# Designing a nanobody against an unannotated freshwater protein

The target is an unannotated protein from a freshwater metagenome, or possibly one domain of it.

Target sequence: MIKNGIATYPVLGVSIDMKYEGDGALISKSDKAILPGGPAALAGLKGGDIITKFEGRTINSAEELIVAIRAKSVGDKAVLTYIRNGVTSTATVTLQAGK

Starting nanobody, numbered sequentially along the chain: EVQLLESGGGLVQPGGSLRLSCAASGRTFSLQDIGWFRQAPGKGREFVATINWSGRTTYYGDSVKGRFTISRDNSKNTAYLQMNSLRAEDTAVYYCAAGFLDFGGPSDPELYAYWGQGTQVTVSS

The two are predicted to dock like this:
């Protein structure tokens, strides 16, 4: 187990439903899909939200969202677009270090 | 779609060791967190260990901490569970699971989207 030199990586604090086949990235509907106190929680994202843009880039899949998050740095602000109950909204998150 | 196949189970004496492998198909392995869970007859699934997509963050269930080591080799699309100092209570079917957990280490099986079919580990004298 590496103790020193462990790199931090940016996280949004969500679990993504990998089996969702529609456009966008679906946050899992489990009540545990949103990390308490994490970027998504602080921005008001909820399980069942479908993320369709990240920093102006269209998100068509879970993989695209994961790659987009991992291209950022810890502490970066990012604007997301999401759909909830058919209504499109935006949120600004501040990415945190993964534990 | 991801398919996971566990291997390396078998019969071992108490105090012995086994190394389980979880071979993944599909091109997204290096994006996924990998967990190991186990289920003994008549019991629910118990969290064993998880390793994040980069391989740098690991978590262990209390009953296996210090005895089991999870690792991964993204070049081979494979995760491993090294099980040392095995005990009778480690007898179970062991499952690997994959998910996009983006906050490291959750022990909740409902957060994992893909599951293998399991490999039997039996610890018996």

All structures and effects described here are computed predictions, and none has been measured.

## CDR3 and CDR2 side chains

Step 1 makes L111→Y in CDR3, which is predicted to be unfavorable for binding. In the template, the best design so far, L111 rests against target K32. With tyrosine, the nanobody cannot be placed with confidence, so the new contacts are unknown. The larger ring may not fit beside the lysine.

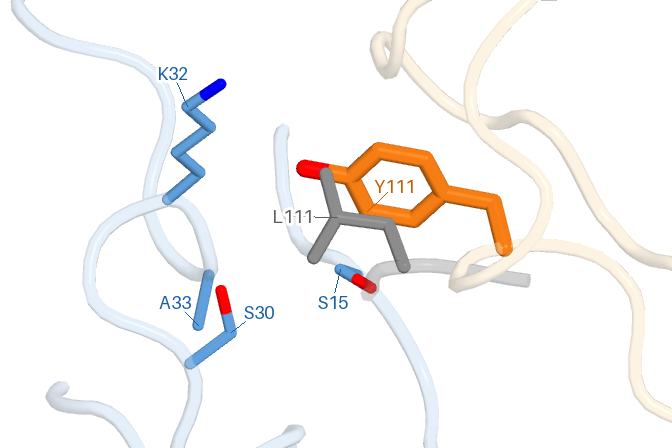
L111→Y near target S15, S30, K32 and A33, with the old side chain gray, the new one orange and target residues blue. Each close-up shows one of several predicted models, with close polar atoms joined by dashes; the description keeps to bonds found in a majority of the models.

In step 2, the D102→R variant's predicted grip on the target is looser than before. D102, in CDR3, touches target V11 and hydrogen bonds to the backbone of L12 and G13. The arginine variant has no reliable pose. Length or reversed charge could be the obstacle so close to the target's main chain.

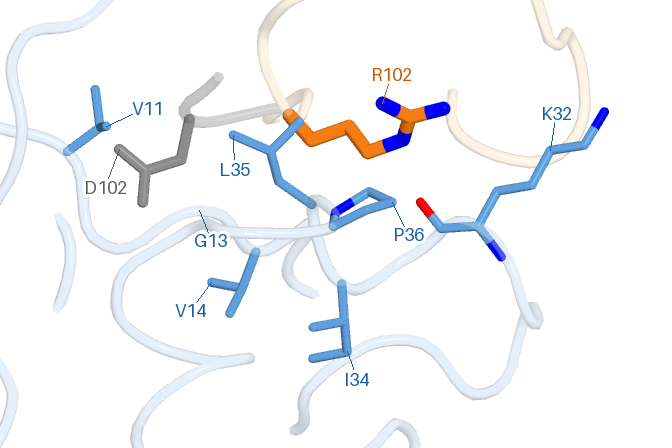
D102→R, laid onto the earlier pose, near target V11, G13, V14 and L35.

Step 3 gives the F100→D variant, a weaker predicted binder than the template. This CDR3 phenylalanine lies against target I16, M18, A62, E63 and I66, and its backbone hydrogen bonds to that of I16. Aspartate leaves the pose uncertain, perhaps because it is short and charged at a mostly nonpolar site.

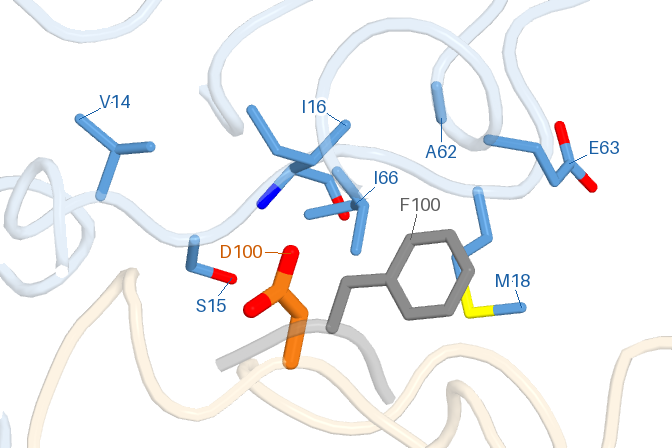
F100→D, laid onto the earlier pose, near target I16, M18, A62, E63 and I66.

Under the A113→L variant of step 4, interaction with the target is expected to be disfavored. A113, late in CDR3, sits against target M18 and K19 and hydrogen bonds to K19 through its backbone. No dependable pose emerges with leucine, whose bulk may prevent this close approach.

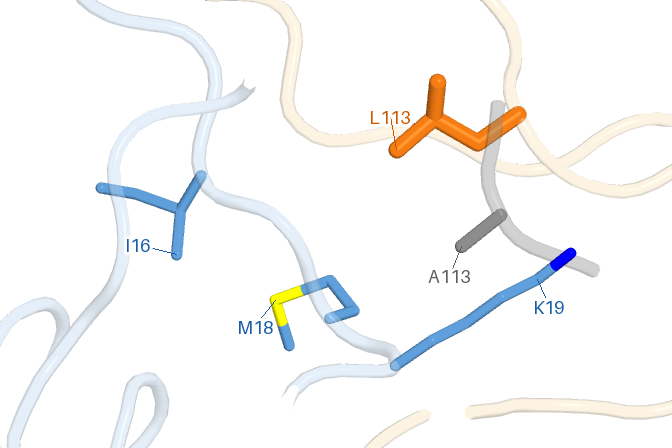
A113→L near target I16, M18 and K19.

Step 5, W53→I in CDR2, is predicted to be unfavorable for binding. The tryptophan contacts target Y9 and R70, and a broad aromatic ring is a good partner for both tyrosine and arginine. The isoleucine variant has no well-defined placement, plausibly because a small, branched side chain cannot cover that surface.

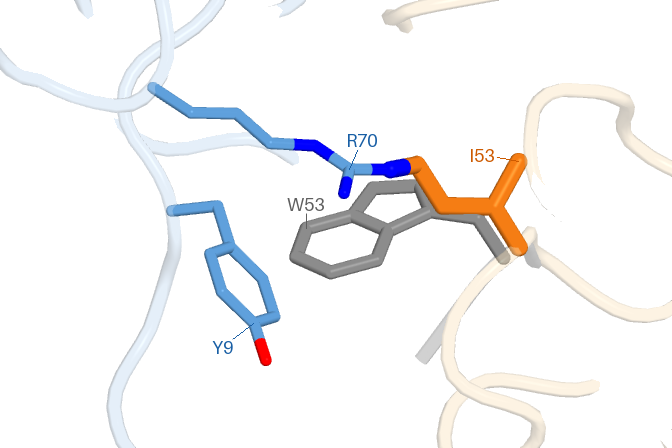
W53→I near target Y9 and R70.

In step 6, the F100→E variant's modelled grip is about as tight as before. Glutamate keeps the backbone bond to target I16 and still touches M18 and I66, although its charge lies near that of E63. Elsewhere, binder R56 gains contact with target I6, and binder L31 loses its backbone bond to target R70. Glutamate's extra methylene may preserve packing that aspartate cannot. The template keeps F100.

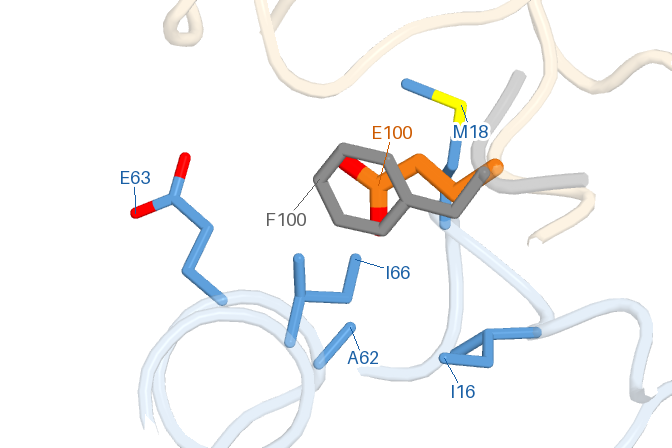
F100→E near target I16, M18, A62, E63 and I66.

Step 7 gives the D102→M variant, a weaker predicted binder than the template. Methionine cannot reproduce aspartate's hydrogen bonds to the target backbone at L12 and G13, and the pose is again unresolved. Since methionine is neutral, positive charge alone cannot explain both results at this position. Length is a possible common cause.

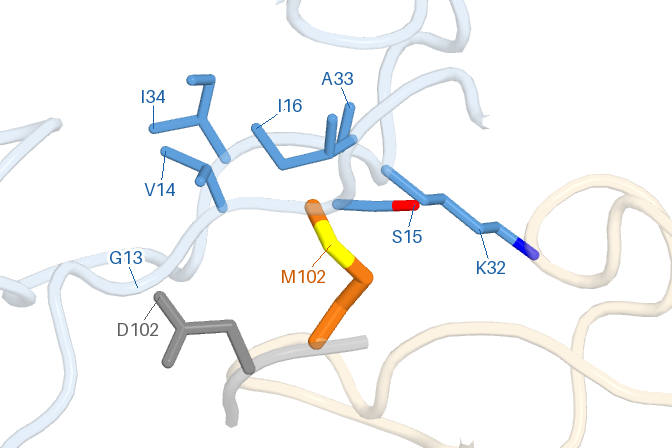
D102→M, laid onto the earlier pose, near target G13, V14, S15 and I34.

## The CDR3 glycines

Under the G104→A variant of step 8, interaction with the target is predicted to be favored. Glycine makes no consistent contact, whereas alanine nestles against target V14, A33, I34 and L35. Binder D102 also gains contact with target G13, and binder F103 with target Y9 and V11. In CDR1, T28 and Q32 lose touch with target E63 and M18, and L31 lacks its bond to target R70. The added methyl probably fills a small hydrophobic recess and may stiffen the loop. This variant becomes the template.

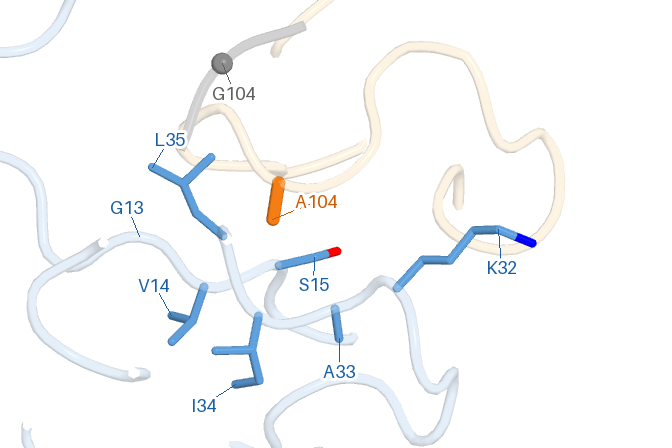
G104→A near target V14, A33, I34 and L35, with the old binder laid onto the new pose.

Step 9, G105→D, is computed to be unfavorable for binding. Both residues only graze target K32, so the new charge finds no salt bridge. Binder T28 regains target E63, but the neighboring A104 loses target V14, A33 and I34. Glycine may permit a loop shape that seats the alanine, and the template retains it.

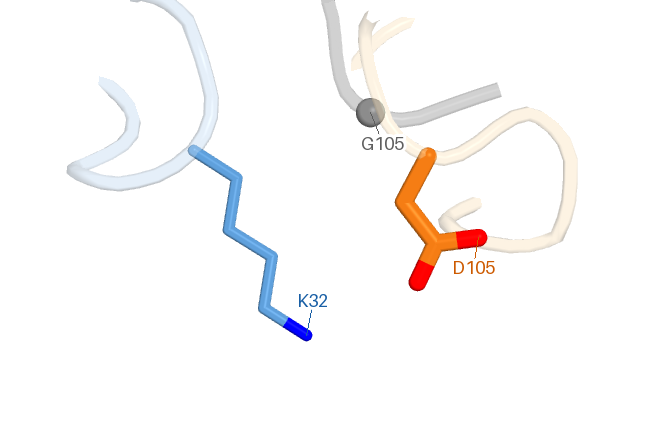
G105→D near target K32.

## Around target Y9

In step 10, the N52→D variant's predicted grip is tighter than before. Both CDR2 side chains hydrogen bond to target Y9, but a carboxylate can be a stronger acceptor than an amide, which may explain the gain. Other contacts shift too: binder Q32 and A113 pick up target M18, and binder F100 picks up target A62. Binder T57 releases target K99, and binder D102 loses packing against target G13. D52 is carried forward.

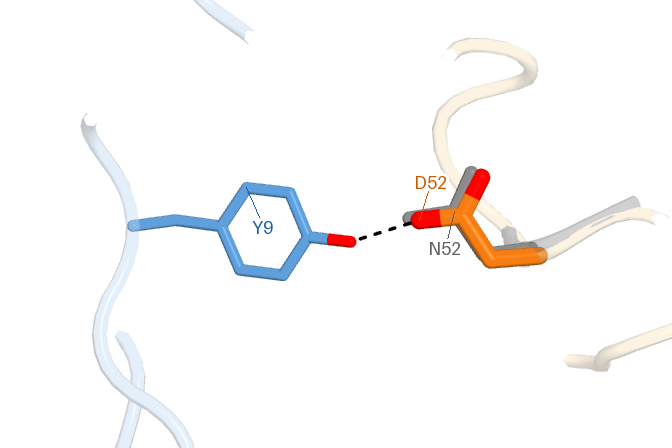
N52→D beside target Y9.

Step 11 gives the F103→D variant, about equal to the template in predicted binding. By now the CDR3 phenylalanine lies against target Y9, V11, G98 and K99. Aspartate trades that packing for a hydrogen bond to the K99 backbone, and binder T57 returns to the same lysine. The gains may offset the losses, and F103 stays.

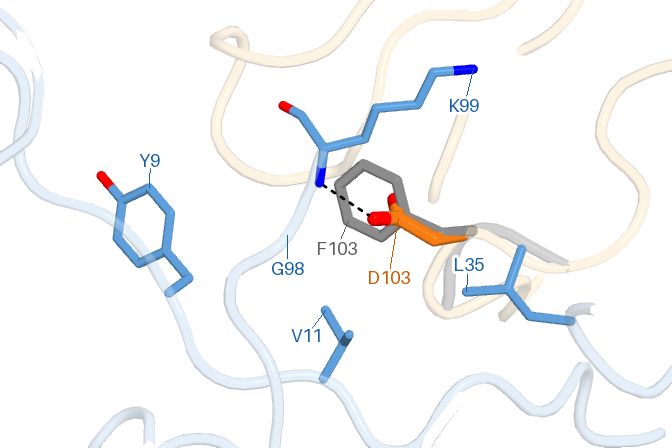
F103→D near target Y9, V11, L35, G98 and K99.

## Around target M18

Under the A113→S variant of step 12, interaction with the target is expected to be favored. Serine keeps alanine's contact with target M18 and its backbone bond to K19, and adds a hydrogen bond to the M18 backbone. Binder D102 gains contacts with target G13 and V14, while binder Q32 and F100 lose target M18 and A62, respectively. Taken with the leucine result, this suggests a tight space where a small hydroxyl finds a partner. S113 joins the template.

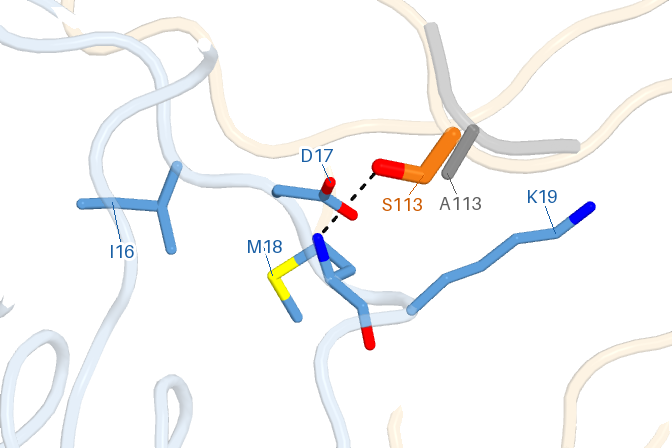
A113→S near target I16, D17, M18 and K19.

Step 13, Q32→L in CDR1, is predicted to be favorable for binding. Glutamine only brushes target M18, whereas leucine settles against it. A hydrocarbon side chain suits methionine better than a polar amide does. That probably outweighs the hydrogen bonds lost from binder D102 and Y114 to the target backbone at V14 and M18. L32 is carried forward.

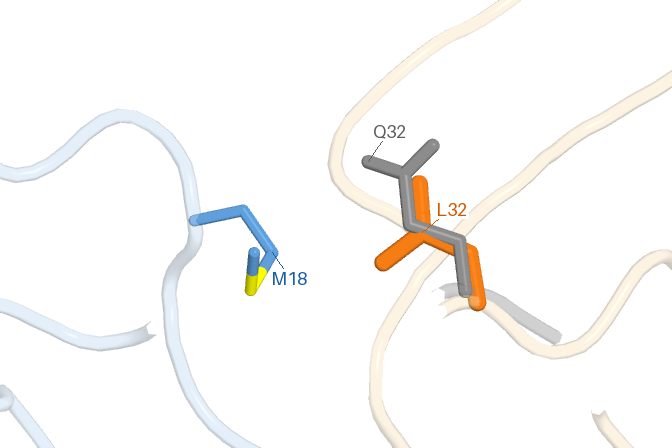
Q32→L beside target M18.

## The target's termini and flanking contacts

In step 14, the T57→S variant's modelled grip is essentially unchanged. The CDR2 threonine touches target G5, while serine makes only a glancing contact with K99. Both partners lie in loops near the ends of the target chain, and the methyl group seems to matter little there. The template keeps T57.

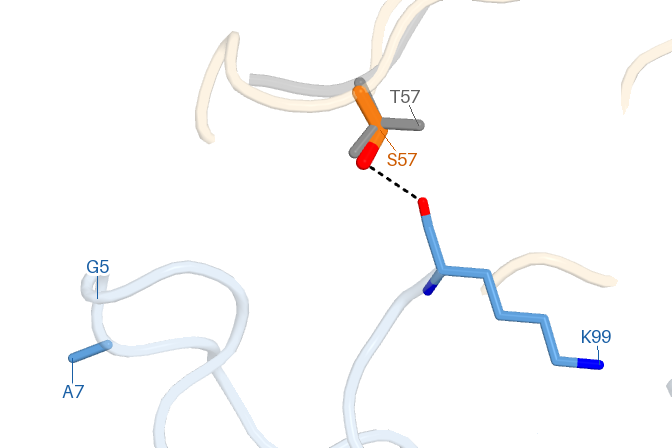
T57→S near target G5, A7 and K99.

Step 15 combines T28→L in CDR1 with D102→G in CDR3, giving a stronger predicted binder than the template. Leucine touches target E63, as threonine did. Glycine gives up aspartate's contacts along target V11 to V14, including the bonds to L12 and G13, and forms a backbone-to-backbone hydrogen bond with V14. Binder R27 gains a salt bridge to target E63, and binder R56 reaches target K3 and N4, while binder L31 lacks the bond to target R70 seen before this step.

Aspartate is therefore dispensable in this background. Glycine may let the main chains approach where arginine and methionine would crowd them. Neither substitution is tested alone, so the credit cannot be divided, and both enter the template.

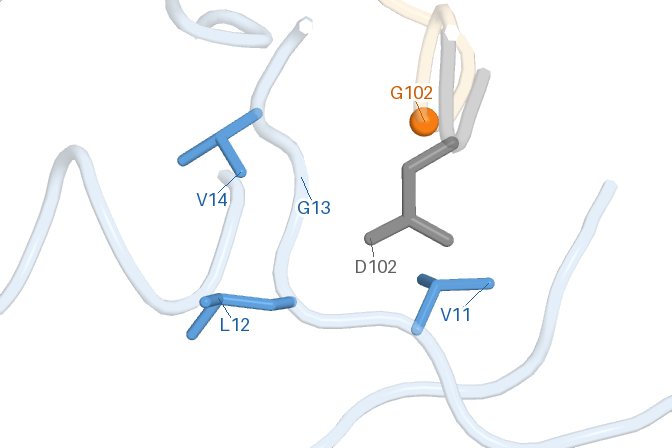
D102→G near target V11, L12, G13 and V14.

Under the R56→T variant of step 16, interaction with the target is predicted to be largely unaffected. The CDR2 arginine touches target K3, I6 and T8 and hydrogen bonds to N4, I6, G98 and K99, though it brings a like charge near K3. Threonine merely skims target N4 to A7 and Y9. Binder F47, T57 and T58 find target M1, K3 and N4, while binder T57 and F103 lose interactions with target K99. The termini seem able to offer alternative contacts of similar value, and R56 stays.

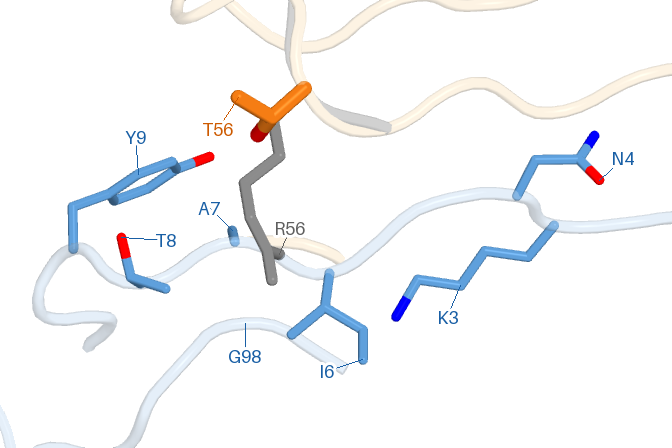
R56→T near target K3, N4, I6, T8 and G98.

## The complete interface

The best design overall comes from step 15 and carries T28→L, Q32→L, N52→D, D102→G, G104→A and A113→S. Its predicted binding is far better than that of the starting nanobody, and its interface is modelled with confidence.

Final sequence: EVQLLESGGGLVQPGGSLRLSCAASGRLFSLLDIGWFRQAPGKGREFVATIDWSGRTTYYGDSVKGRFTISRDNSKNTAYLQMNSLRAEDTAVYYCAAGFLGFAGPSDPELYSYWGQGTQVTVSS

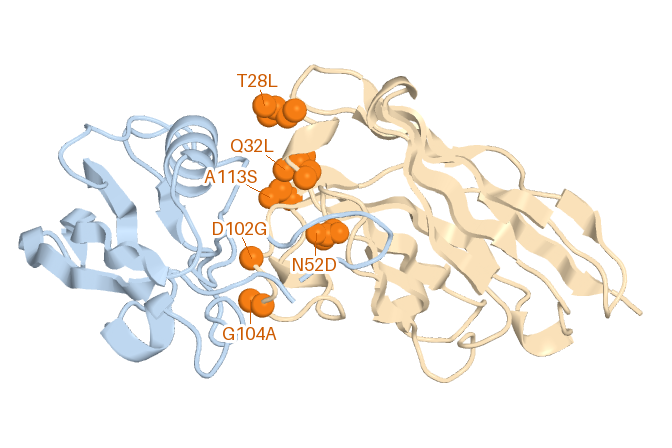
The final complex, with the target pale blue, the nanobody pale orange and side chains that differ from the start as orange spheres.

The predictions favor a CDR3 that runs close to the target backbone from V14 to M18, with small residues at the tight points. These are alanine at binder 104 against target A33, I34 and L35, serine at binder 113, and glycine at 105. Glycine also suits 102, although it is tested only together with L28. Binder F100 covers target I16, M18 and I66, and glutamate is tolerated in its place.

Around this loop, the predictions favor leucine at binder 32 against target M18, an acceptor such as aspartate at binder 52 for target Y9, and tryptophan at binder 53 against target Y9 and R70. Salt bridges from binder R27 to target E63 and from binder D108 to target K32 are present but untested. Binder positions 56, 57 and 103, which face the target's termini, each tolerate the alternative tried.

The choices to avoid, on these predictions, are long side chains at binder 102, bulky replacements at 111 and 113, aspartate at 100 or 105, and isoleucine at 53.